The target is dual specificity protein phosphatase 19.

Target sequence: MDVMADVERTRLSEVTHVLNVAYGVSNLLPDQLVYKTLQILDIPDTDITSYLEECSGFIELARQQDGVVLVHCNAGVSRSSSVVIGYLMLREGLTFDDAYSQVKLARPSTRPNPGFYQQLQTYKP

Starting nanobody, numbered sequentially along the chain: QLQLVESGGGLVQAGGSMRLSCAASRNIDLALVGWHRQAPGKQRELVAKIRFERTRYADSVKGRFTISRDNTKNTVYLQMNSLKVEDTAVYYCAAFLLSENKRYWGQGTQVTVSS

Structure prediction before any mutation:
């Protein structure tokens, strides 16, 4: 998969683009990676679906360049996973159940906070 | 600013081999470089990509095609073995320069595989 939410270090060498969705994150390799940052709070009341179009646009541009996108947040279980689930629903046409299952299979620690989970379940792309 | 020139295309019989070259006008050591192809009436598709020592291939060419690079010559190659008629296409080199966030394309070279 050309899009991933926080993964093992052995896969980081494939990454060309980083979408940081955490608060206060520094972009450490600006000459070797393309970065985008959206500061998303990991609380249930945050409207995660309002970020999905902008995040998906970055992911699509990167994939059009044949790149590999890492969607990154500090803990790697809620925000980054929610963005990838939403991307799969919005741009690849997957149902929530299929998108969640795919992301959970690739990253077993995936656990959107309860608000994000509900929002994605009811999201109509 | 970056020019890419493909060469090595032509006519080849099915089962044969051919090597394509993509010469860059300047350093592409940090670039993500890919070979794409476009058959008549079809959309352009990625065939192979390379960055540093890492390579990836489309399923349709795995085991038959090999992408490689020679950084001393600013050149990327596509070795194509066991060619099939369905490999017939215009082959394009593309280089994405991450520091510029920009992709450059070559003019393409025709590969025709006859049965």
């Amino acid at each position: 998969m050309d899009v991933m939410a926080d993964v093992e270090r052995t896969r980081l060498s494939e990454v060309t683009h980083v979408l940081n969705v955490a608060y206060g994150v520094s972009n450490l390799l600006p000459d070797q990676l393309v970065y985008k940052t959206l500061q998303i709070l990991d609380i249930p009341d945050t409207d995660i679906t309002s970020y999905l179009e902008e995040c998906s646009g970055f992911i699509e541009l990167a994939r059009q360049q044949d790149g590999v996108v890492l969607v990154h947040c500090n803990a790697g279980v809620s925000r980054s996973s929610s963005v990838v689930i939403g991307y799969l629903m919005l741009r690849e046409g997957l149902t929530f159940d299929d998108a969640y299952s795919q992301v959970k299979l690739a990253r077993p620690s995936t656990r959107p906070n309860p608000g994000f989970y509900q929002q994605l379940q009811t999201y109509k792309p | 600013q970056l020019q890419l020139v493909e060469s090595g295309g032509g006519l080849v019989q099915a089962g044969g081999s051919m090597r394509l070259s993509c010469a860059a006008s300047r350093n592409i050591d940090l670039a993500l470089v890919g070979w794409h192809r476009q058959a008549p009436g079809k959309q352009r598709e990625l065939v192979a990509k390379i960055r540093f020592e890492r390579t990836r291939y489309a399923d349709s060419v795995k085991g038959r095609f090999t992408i490689s690079r020679d950084n001393t010559k600013n050149t990327v190659y596509l070795q194509m073995n066991s060619l099939k008629v369905e490999d017939t296409a215009v082959y394009y080199c593309a280089a994405f320069l991450l520091s510029e966030n920009k992709r450059y394309w070559g003019q393409g070279t025709q590969v025709t595989v006859s049965s």

All structures and binding effects here were predicted by computation, and none was measured.

## Step 1: R51T and R103H

The starting nanobody was the first baseline, meaning the best design so far. Its CDR2 Arg51 hydrogen-bonded to the target's Gln32 backbone, while its CDR3 Arg103 bonded to the backbone of target Gln64 and Gln65 and formed a salt bridge with Asp66.

Looking at R51T with R103H, the predicted binding verdict was strongly unfavorable. No reliable pose emerged, perhaps because neither replacement has arginine's reach or dependable charge.

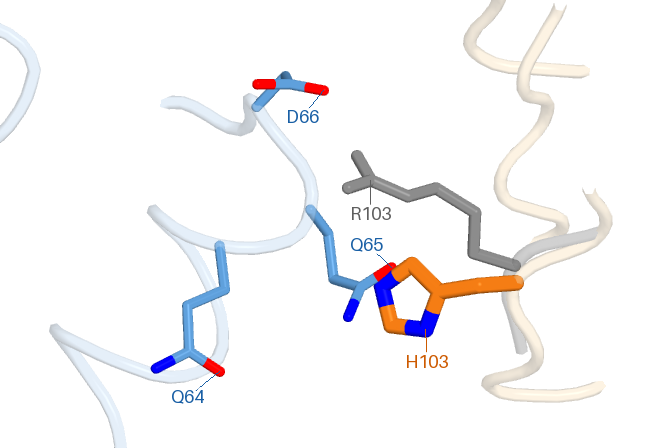
R103H overlaid on the earlier pose, with the old side chain gray, the new one orange and target Gln64, Gln65 and Asp66 blue. The close-ups each come from a single predicted structure, whose polar contacts are dashed; the text follows the consensus of the predictions, so the two can differ.

## Step 2: K49H and R51W

In CDR2, Lys49 hydrogen-bonded to the target's Asp66 backbone, and Arg51 to its Gln32 backbone.

Here is the call for this pair: predicted binding was sharply down. The nanobody could not be placed with confidence. Rigid rings may be poor substitutes for flexible donors reaching toward backbone carbonyls.

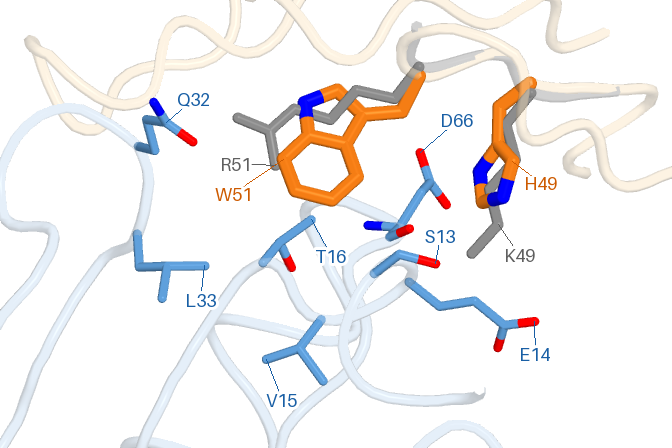
K49H and R51W overlaid on the earlier pose, near target Ser13 to Thr16, Gln32 and Asp66.

## Step 3: R54Y and N101Y

Arg54 in CDR2 lay against target Ser13 and Glu14, while Asn101 in CDR3 only grazed target Val34.

Against the target, this variant was predicted to perform better than the baseline, and replaced it. Tyr54 kept the Glu14 contact and bonded to the target's Thr10 backbone, while Tyr101 covered target His17 and Val34. Binder Phe52 and Glu53 also engaged target Ser13. The extra packing plausibly helped, though neither mutation was tested alone.

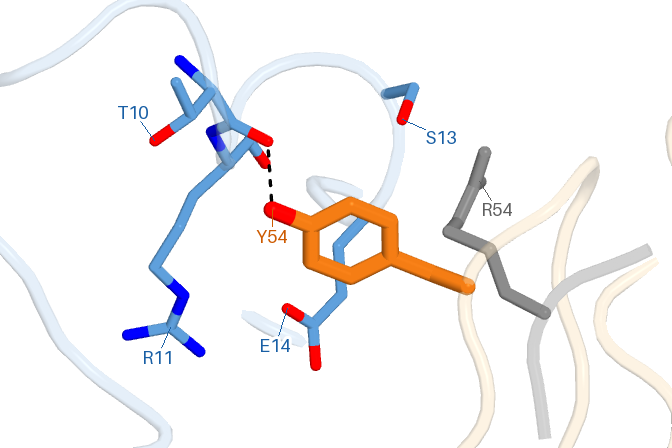
R54Y beside target Thr10, Arg11, Ser13 and Glu14.

## Step 4: F52R and E53R

Both CDR2 residues met target Ser13, Phe52 by packing and Glu53 through a hydrogen bond.

The computed verdict on the double arginine was strongly unfavorable. Arg52 still touched Ser13 and bonded to target Gln32, but Arg53 found no stable partner, and binder Leu32 left target Thr16. Crowding positive charges beside binder Arg51 may have unsettled the loop.

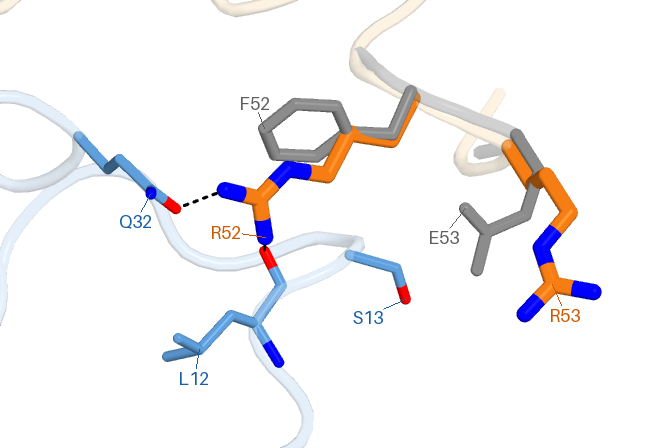
F52R and E53R with target Leu12, Ser13 and Gln32.

## Step 5: Y54H and F96H

Binder Tyr54 contacted target Thr10 and Glu14, and Phe96 in CDR3 rested on target His17 and Gln65.

The call for the two histidines was a steep drop in predicted binding, with no trustworthy pose. One possible cause was trading Phe96's hydrophobic ring for a smaller, polar one.

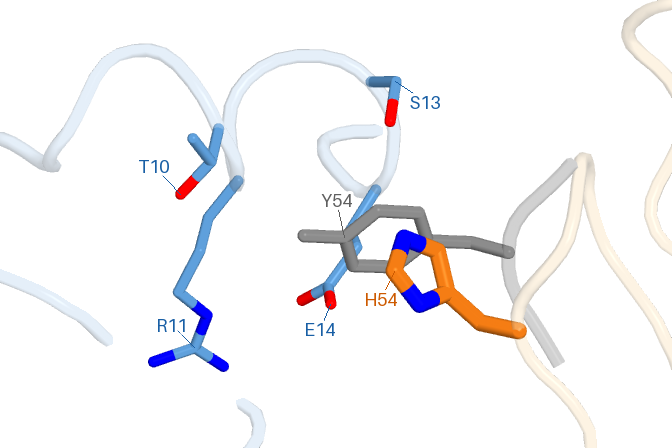
Y54H near target Thr10, Arg11, Ser13 and Glu14.

## Step 6: Y54S and L98P

Binder Tyr54 still held its bond to the target's Thr10 backbone. Leu98 in CDR3 spanned target Thr16, Gln32, Leu33 and Val34.

This variant was predicted to outperform the baseline, and both mutations were carried forward. Ser54 hydrogen-bonded to target Ser13 and touched Glu14, while Pro98 covered only Gln32 and Leu33. Binder Arg51, Phe52 and Phe96 gained packing, although Glu53 and Tyr101 lost contacts. The smaller residues may have let their neighbors settle closer, and proline may have stiffened CDR3.

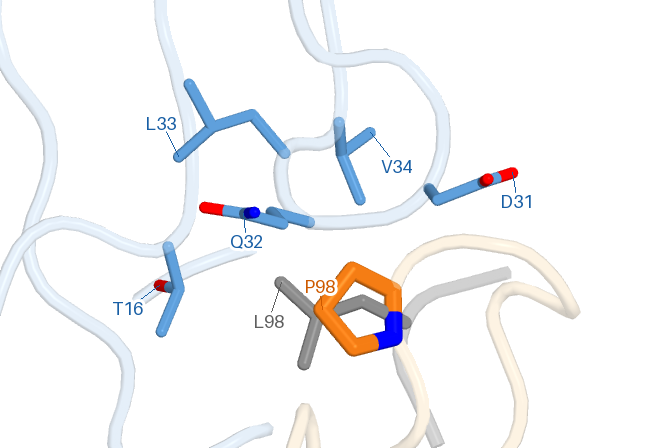
L98P with target Thr16 and Asp31 to Val34.

## Step 7: P98F and Y101I

In CDR3, Pro98 sat on target Gln32 and Leu33, and Tyr101 on target Val34.

Looking at this pair, the modelled binding verdict was unfavorable. Phe98 additionally reached target Thr16, Asp31 and Val34, but Ile101 made no lasting contact. Binder Ser54 lost its bond to target Ser13, and Leu32 and Arg51 of the binder lost some packing, so the broader footprint may have cost fit elsewhere.

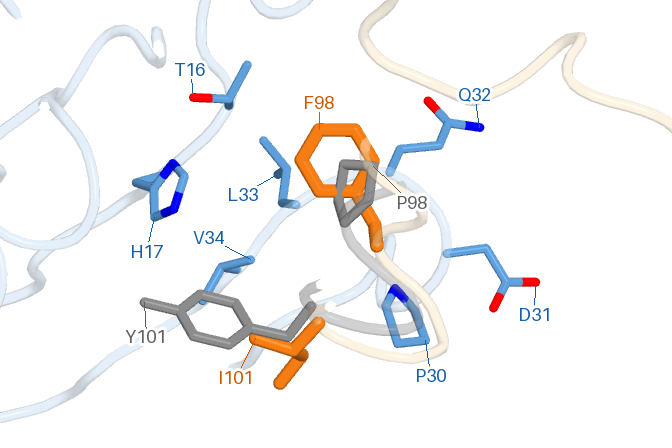
P98F and Y101I near target Thr16, His17 and Pro30 to Val34.

## Step 8: R51L and R103Y

Binder Arg51 now bonded to the backbone of target Val15 and Gln32. Binder Arg103 held target Gln65 and paired with Asp66.

Here is the call: expected binding was far down, and no dependable pose formed. Leucine's side chain cannot donate hydrogen bonds and neutral tyrosine cannot form a salt bridge, so both sites probably suffered.

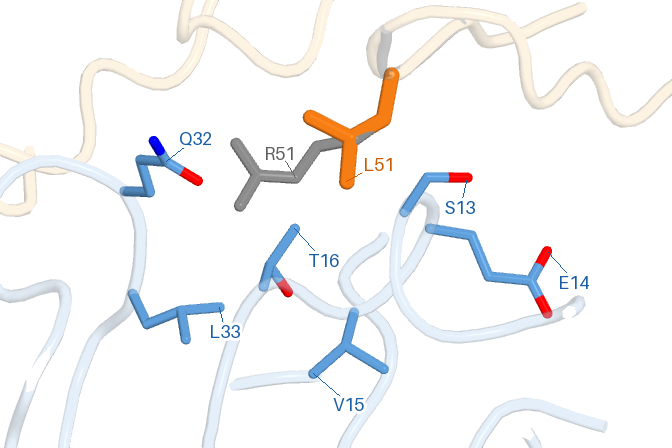
R51L overlaid on the earlier pose, with target Ser13 to Thr16, Gln32 and Leu33.

## Step 9: K49R and P98Y

Binder Lys49 donated a hydrogen bond to the target's Asp66 backbone, and Pro98 in CDR3 touched target Gln32 and Leu33.

Against the target, this variant was predicted to perform far worse than the baseline. Its placement was uncertain. Since K49R preserved the charge, added bulk or altered geometry at either site seemed the likelier explanation.

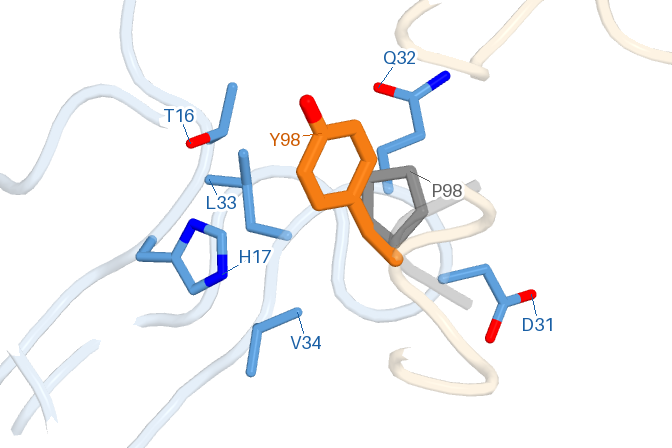
P98Y beside target Thr16, His17 and Asp31 to Val34.

## Step 10: R51Y and Y101L

Besides its backbone bonds, binder Arg51 lay along target Glu14 and Thr16. Binder Tyr101 touched target Val34.

The predicted verdict here was strongly unfavorable, with no convincing pose. A tyrosine hydroxyl probably could not bridge separate backbone carbonyls as arginine's guanidinium group had.

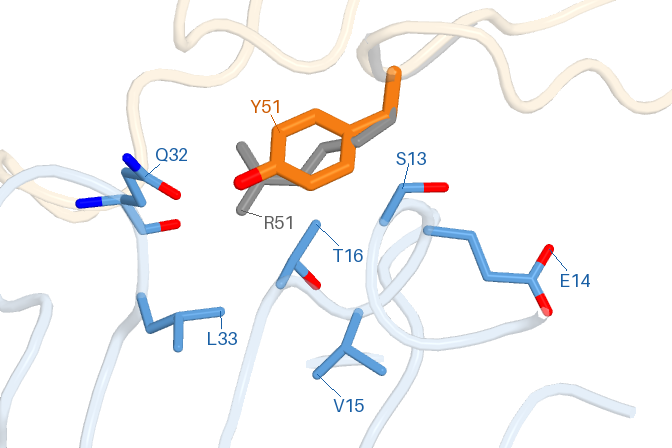
R51Y overlaid on the earlier pose, near target Ser13 to Thr16, Gln32 and Leu33.

## Step 11: L32Q and Y101L

Leu32 in CDR1 nestled against target Thr16 and Asp66, and binder Tyr101 against target Val34.

The call was that modelled binding went down. Gln32 of the binder kept the Thr16 contact and bonded to the backbone of target Gln65 and Asp66, while Leu101 still touched Val34. These contacts did not explain the decline. Because Y101L allowed a pose here, R51Y looked like the larger problem in step 10.

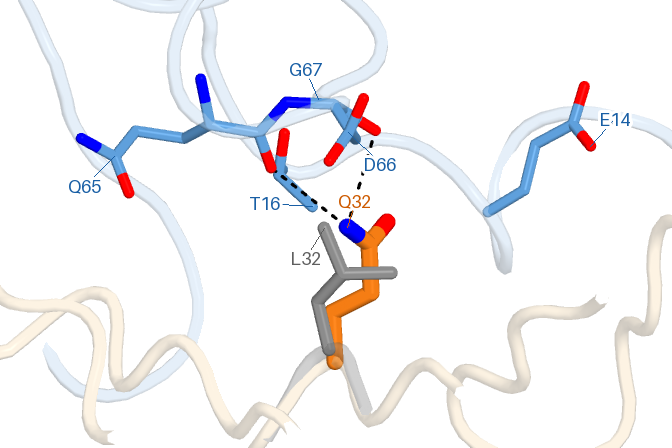
L32Q with target Glu14, Thr16 and Gln65 to Gly67.

## Step 12: L32G and Y101V

The same binder residues, Leu32 on target Thr16 and Asp66 and Tyr101 on target Val34, were both shortened.

This variant was computed to perform far below the baseline and had no well-defined pose. Lost packing could account for that, as could a CDR1 loosened by glycine.

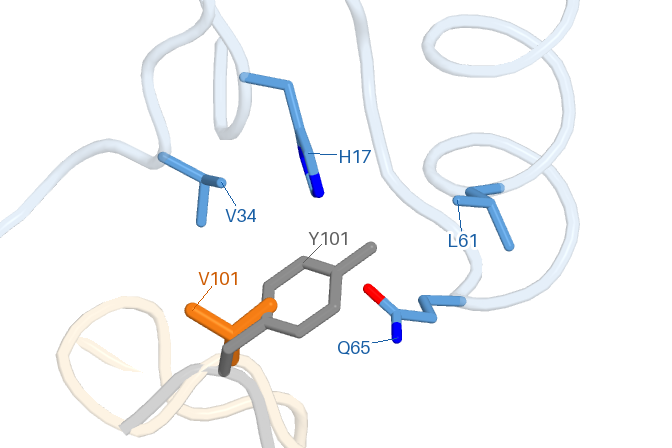
Y101V near target His17, Val34, Leu61 and Gln65.

## Step 13: R51F and S54Q

In CDR2, Arg51 bonded to the target backbone at Val15 and Gln32, and Ser54 to target Ser13.

Looking at R51F with S54Q, the predicted verdict was strongly unfavorable. The complex could not be modelled reliably. Phenylalanine's lack of side-chain donors was a likely cause, though the longer glutamine may have contributed.

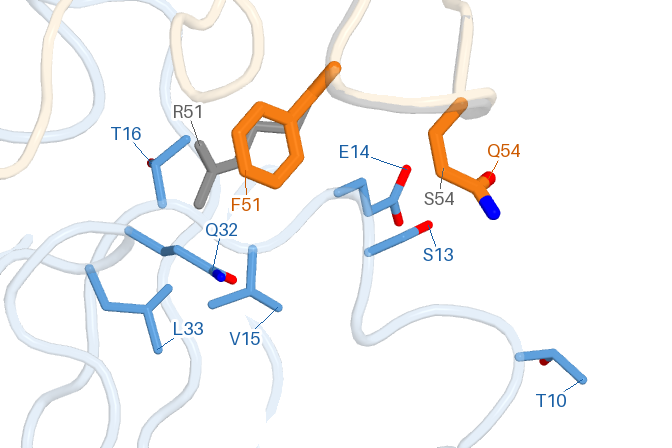
R51F and S54Q overlaid on the earlier pose, with target Thr10, Ser13 to Thr16 and Gln32.

## Step 14: L30Y and Y101N

Leu30 in CDR1 touched target Asp31 and Gln32. Binder Tyr101, on target Val34, went back to its starting asparagine.

Here is the call: predicted binding was up, and this became the baseline. Tyr30 and Asn101 kept their predecessors' partners, and binder Arg51 added a bond to the target's Ser13 backbone. Tyrosine's broad, partly polar side chain may have suited the Asp31 loop better than leucine, and a ring at binder position 101 appeared dispensable.

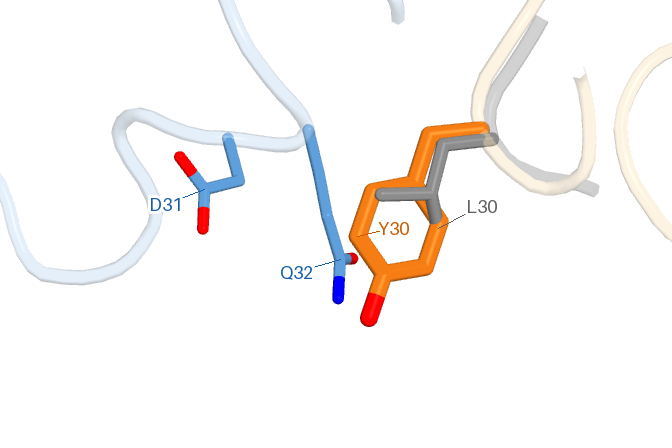
L30Y beside target Asp31 and Gln32.

## Step 15: N101V and R103N

In CDR3, Asn101 touched target Val34, while Arg103 bonded to the backbone and side chain of target Gln65 and paired with Asp66.

Against the target, this variant was predicted to fare much worse than the baseline. Val101 retained the Val34 contact, but Asn103 only brushed Gln65. That pointed to arginine's lost reach and charge.

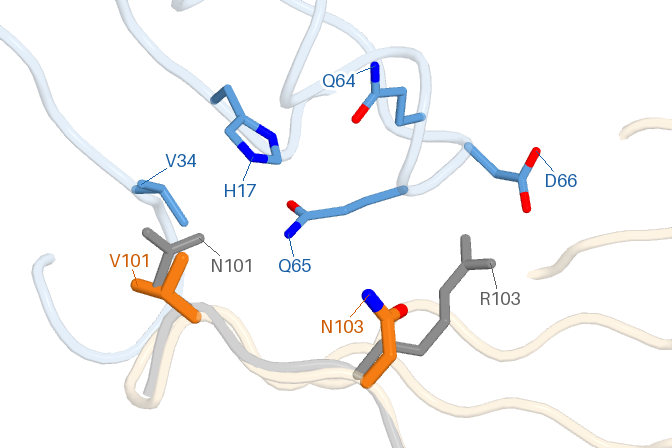
N101V and R103N with target His17, Val34 and Gln64 to Asp66.

## Step 16: S54N and R103Y

Binder Ser54 lay against target Glu14, and binder Arg103 gripped target Gln65 and Asp66.

The computed verdict on this pair was strongly unfavorable. Asn54 bonded to target Ser13, and Tyr103 touched Gln65 and bonded to Asp66, but binder Arg51 and Phe52 lost contacts. A neutral hydrogen bond was probably a poor replacement for the salt bridge, and Asn54 may have displaced its neighbors.

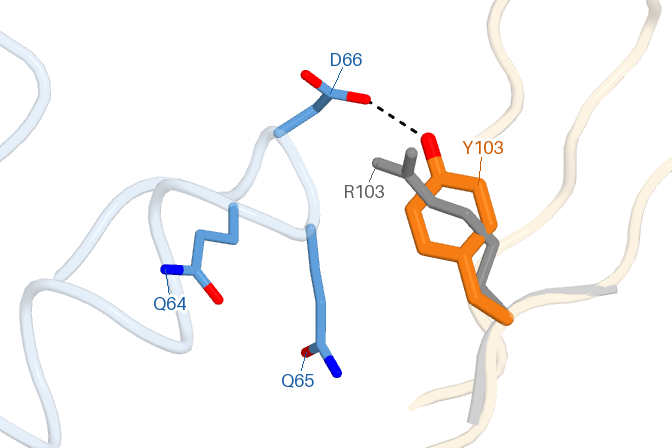
R103Y near target Gln64, Gln65 and Asp66.

## Step 17: Y30N and S99N

Tyr30 in CDR1 covered target Asp31 and Gln32, and Ser99 in CDR3 also touched Asp31.

The call was roughly flat predicted binding, so the baseline stayed. Asn30 bonded to the Asp31 backbone, and Asn99 remained against that residue. A hydrogen bond may have compensated for the lost ring packing.

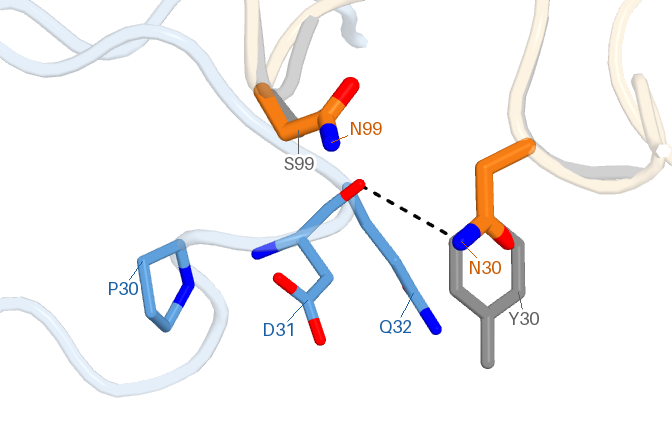
Y30N and S99N with target Pro30, Asp31 and Gln32.

## Step 18: R51F and P98K

Binder Arg51 linked the target backbone at Ser13, Val15 and Gln32, while binder Pro98 rested on target Gln32 and Leu33.

This variant was expected to perform far worse than the baseline and gave no credible pose. Losing the backbone bonds was again a plausible cause, although lysine also removed proline's constraint on CDR3.

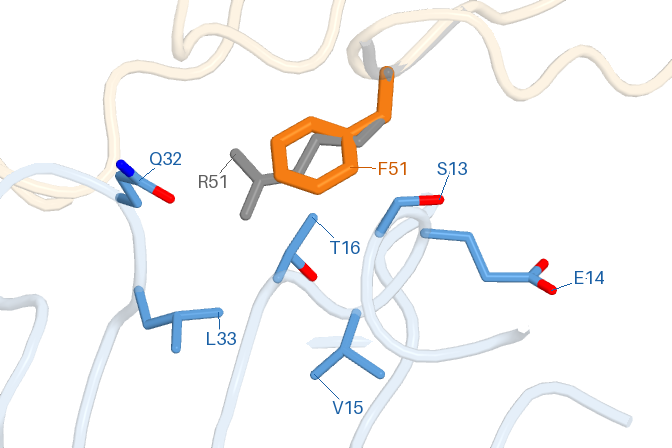
R51F overlaid on the earlier pose, beside target Ser13 to Thr16, Gln32 and Leu33.

## Step 19: P98Y and S99W

These CDR3 neighbors lay along one target loop, Pro98 on Gln32 and Leu33 and Ser99 on Asp31.

Looking at the two aromatics, the predicted verdict was strongly unfavorable. The pose shifted, putting Tyr98 against target Thr16, His17 and Gln65, and Trp99 against Gln32. Binder Lys49 gained a salt bridge to target Asp66, but binder Leu32 lost its packing. The rings were probably too bulky for the previous fit.

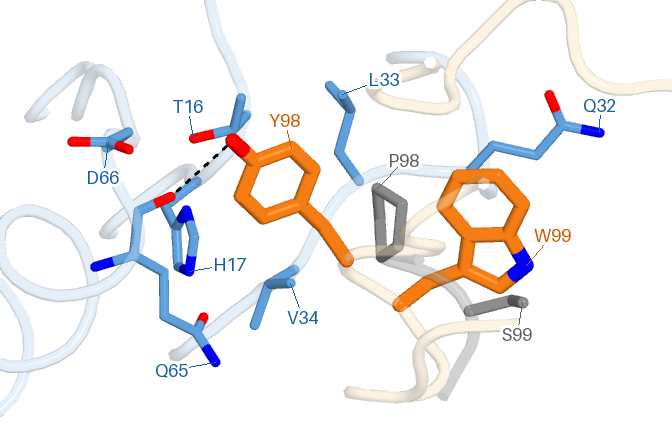
P98Y and S99W with target Thr16, His17, Gln32 to Val34, Gln65 and Asp66.

## The overall best and what the target wants

The step 14 design ranked highest, with predicted binding far better than the start. Its net mutations were L30Y, R54S and L98P.

Final sequence: QLQLVESGGGLVQAGGSMRLSCAASRNIDYALVGWHRQAPGKQRELVAKIRFESTRYADSVKGRFTISRDNTKNTVYLQMNSLKVEDTAVYYCAAFLPSENKRYWGQGTQVTVSS

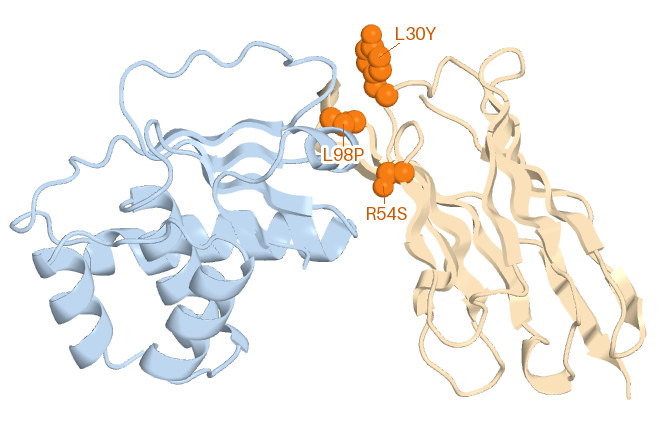
The final complex, with the target pale blue, the binder pale orange and side chains differing from the start as orange spheres.

Mutations always came in pairs, so preferences at single positions remain inferences. Most consistently, the predictions favored long, positively charged hydrogen-bond donors on the binder: Arg51 for the target backbone at Ser13, Val15 and Gln32, Arg103 for target Gln65 and Asp66, and Lys49 for the Asp66 backbone. Every variant replacing one of them ranked far lower. Binder His36 and Leu46 also met Asp66, and binder Arg56 paired with target Glu14, but these were never varied.

Around them, the predictions favored hydrophobic packing from binder Leu32, Phe52 and Phe96, and compact residues at 54 and 98. Position 30 accepted tyrosine or asparagine, and asparagine sufficed at 101. They argued against rings in place of either key arginine, extra arginines at 52 and 53, and bulk at 98, even where the larger residue touched more of the target.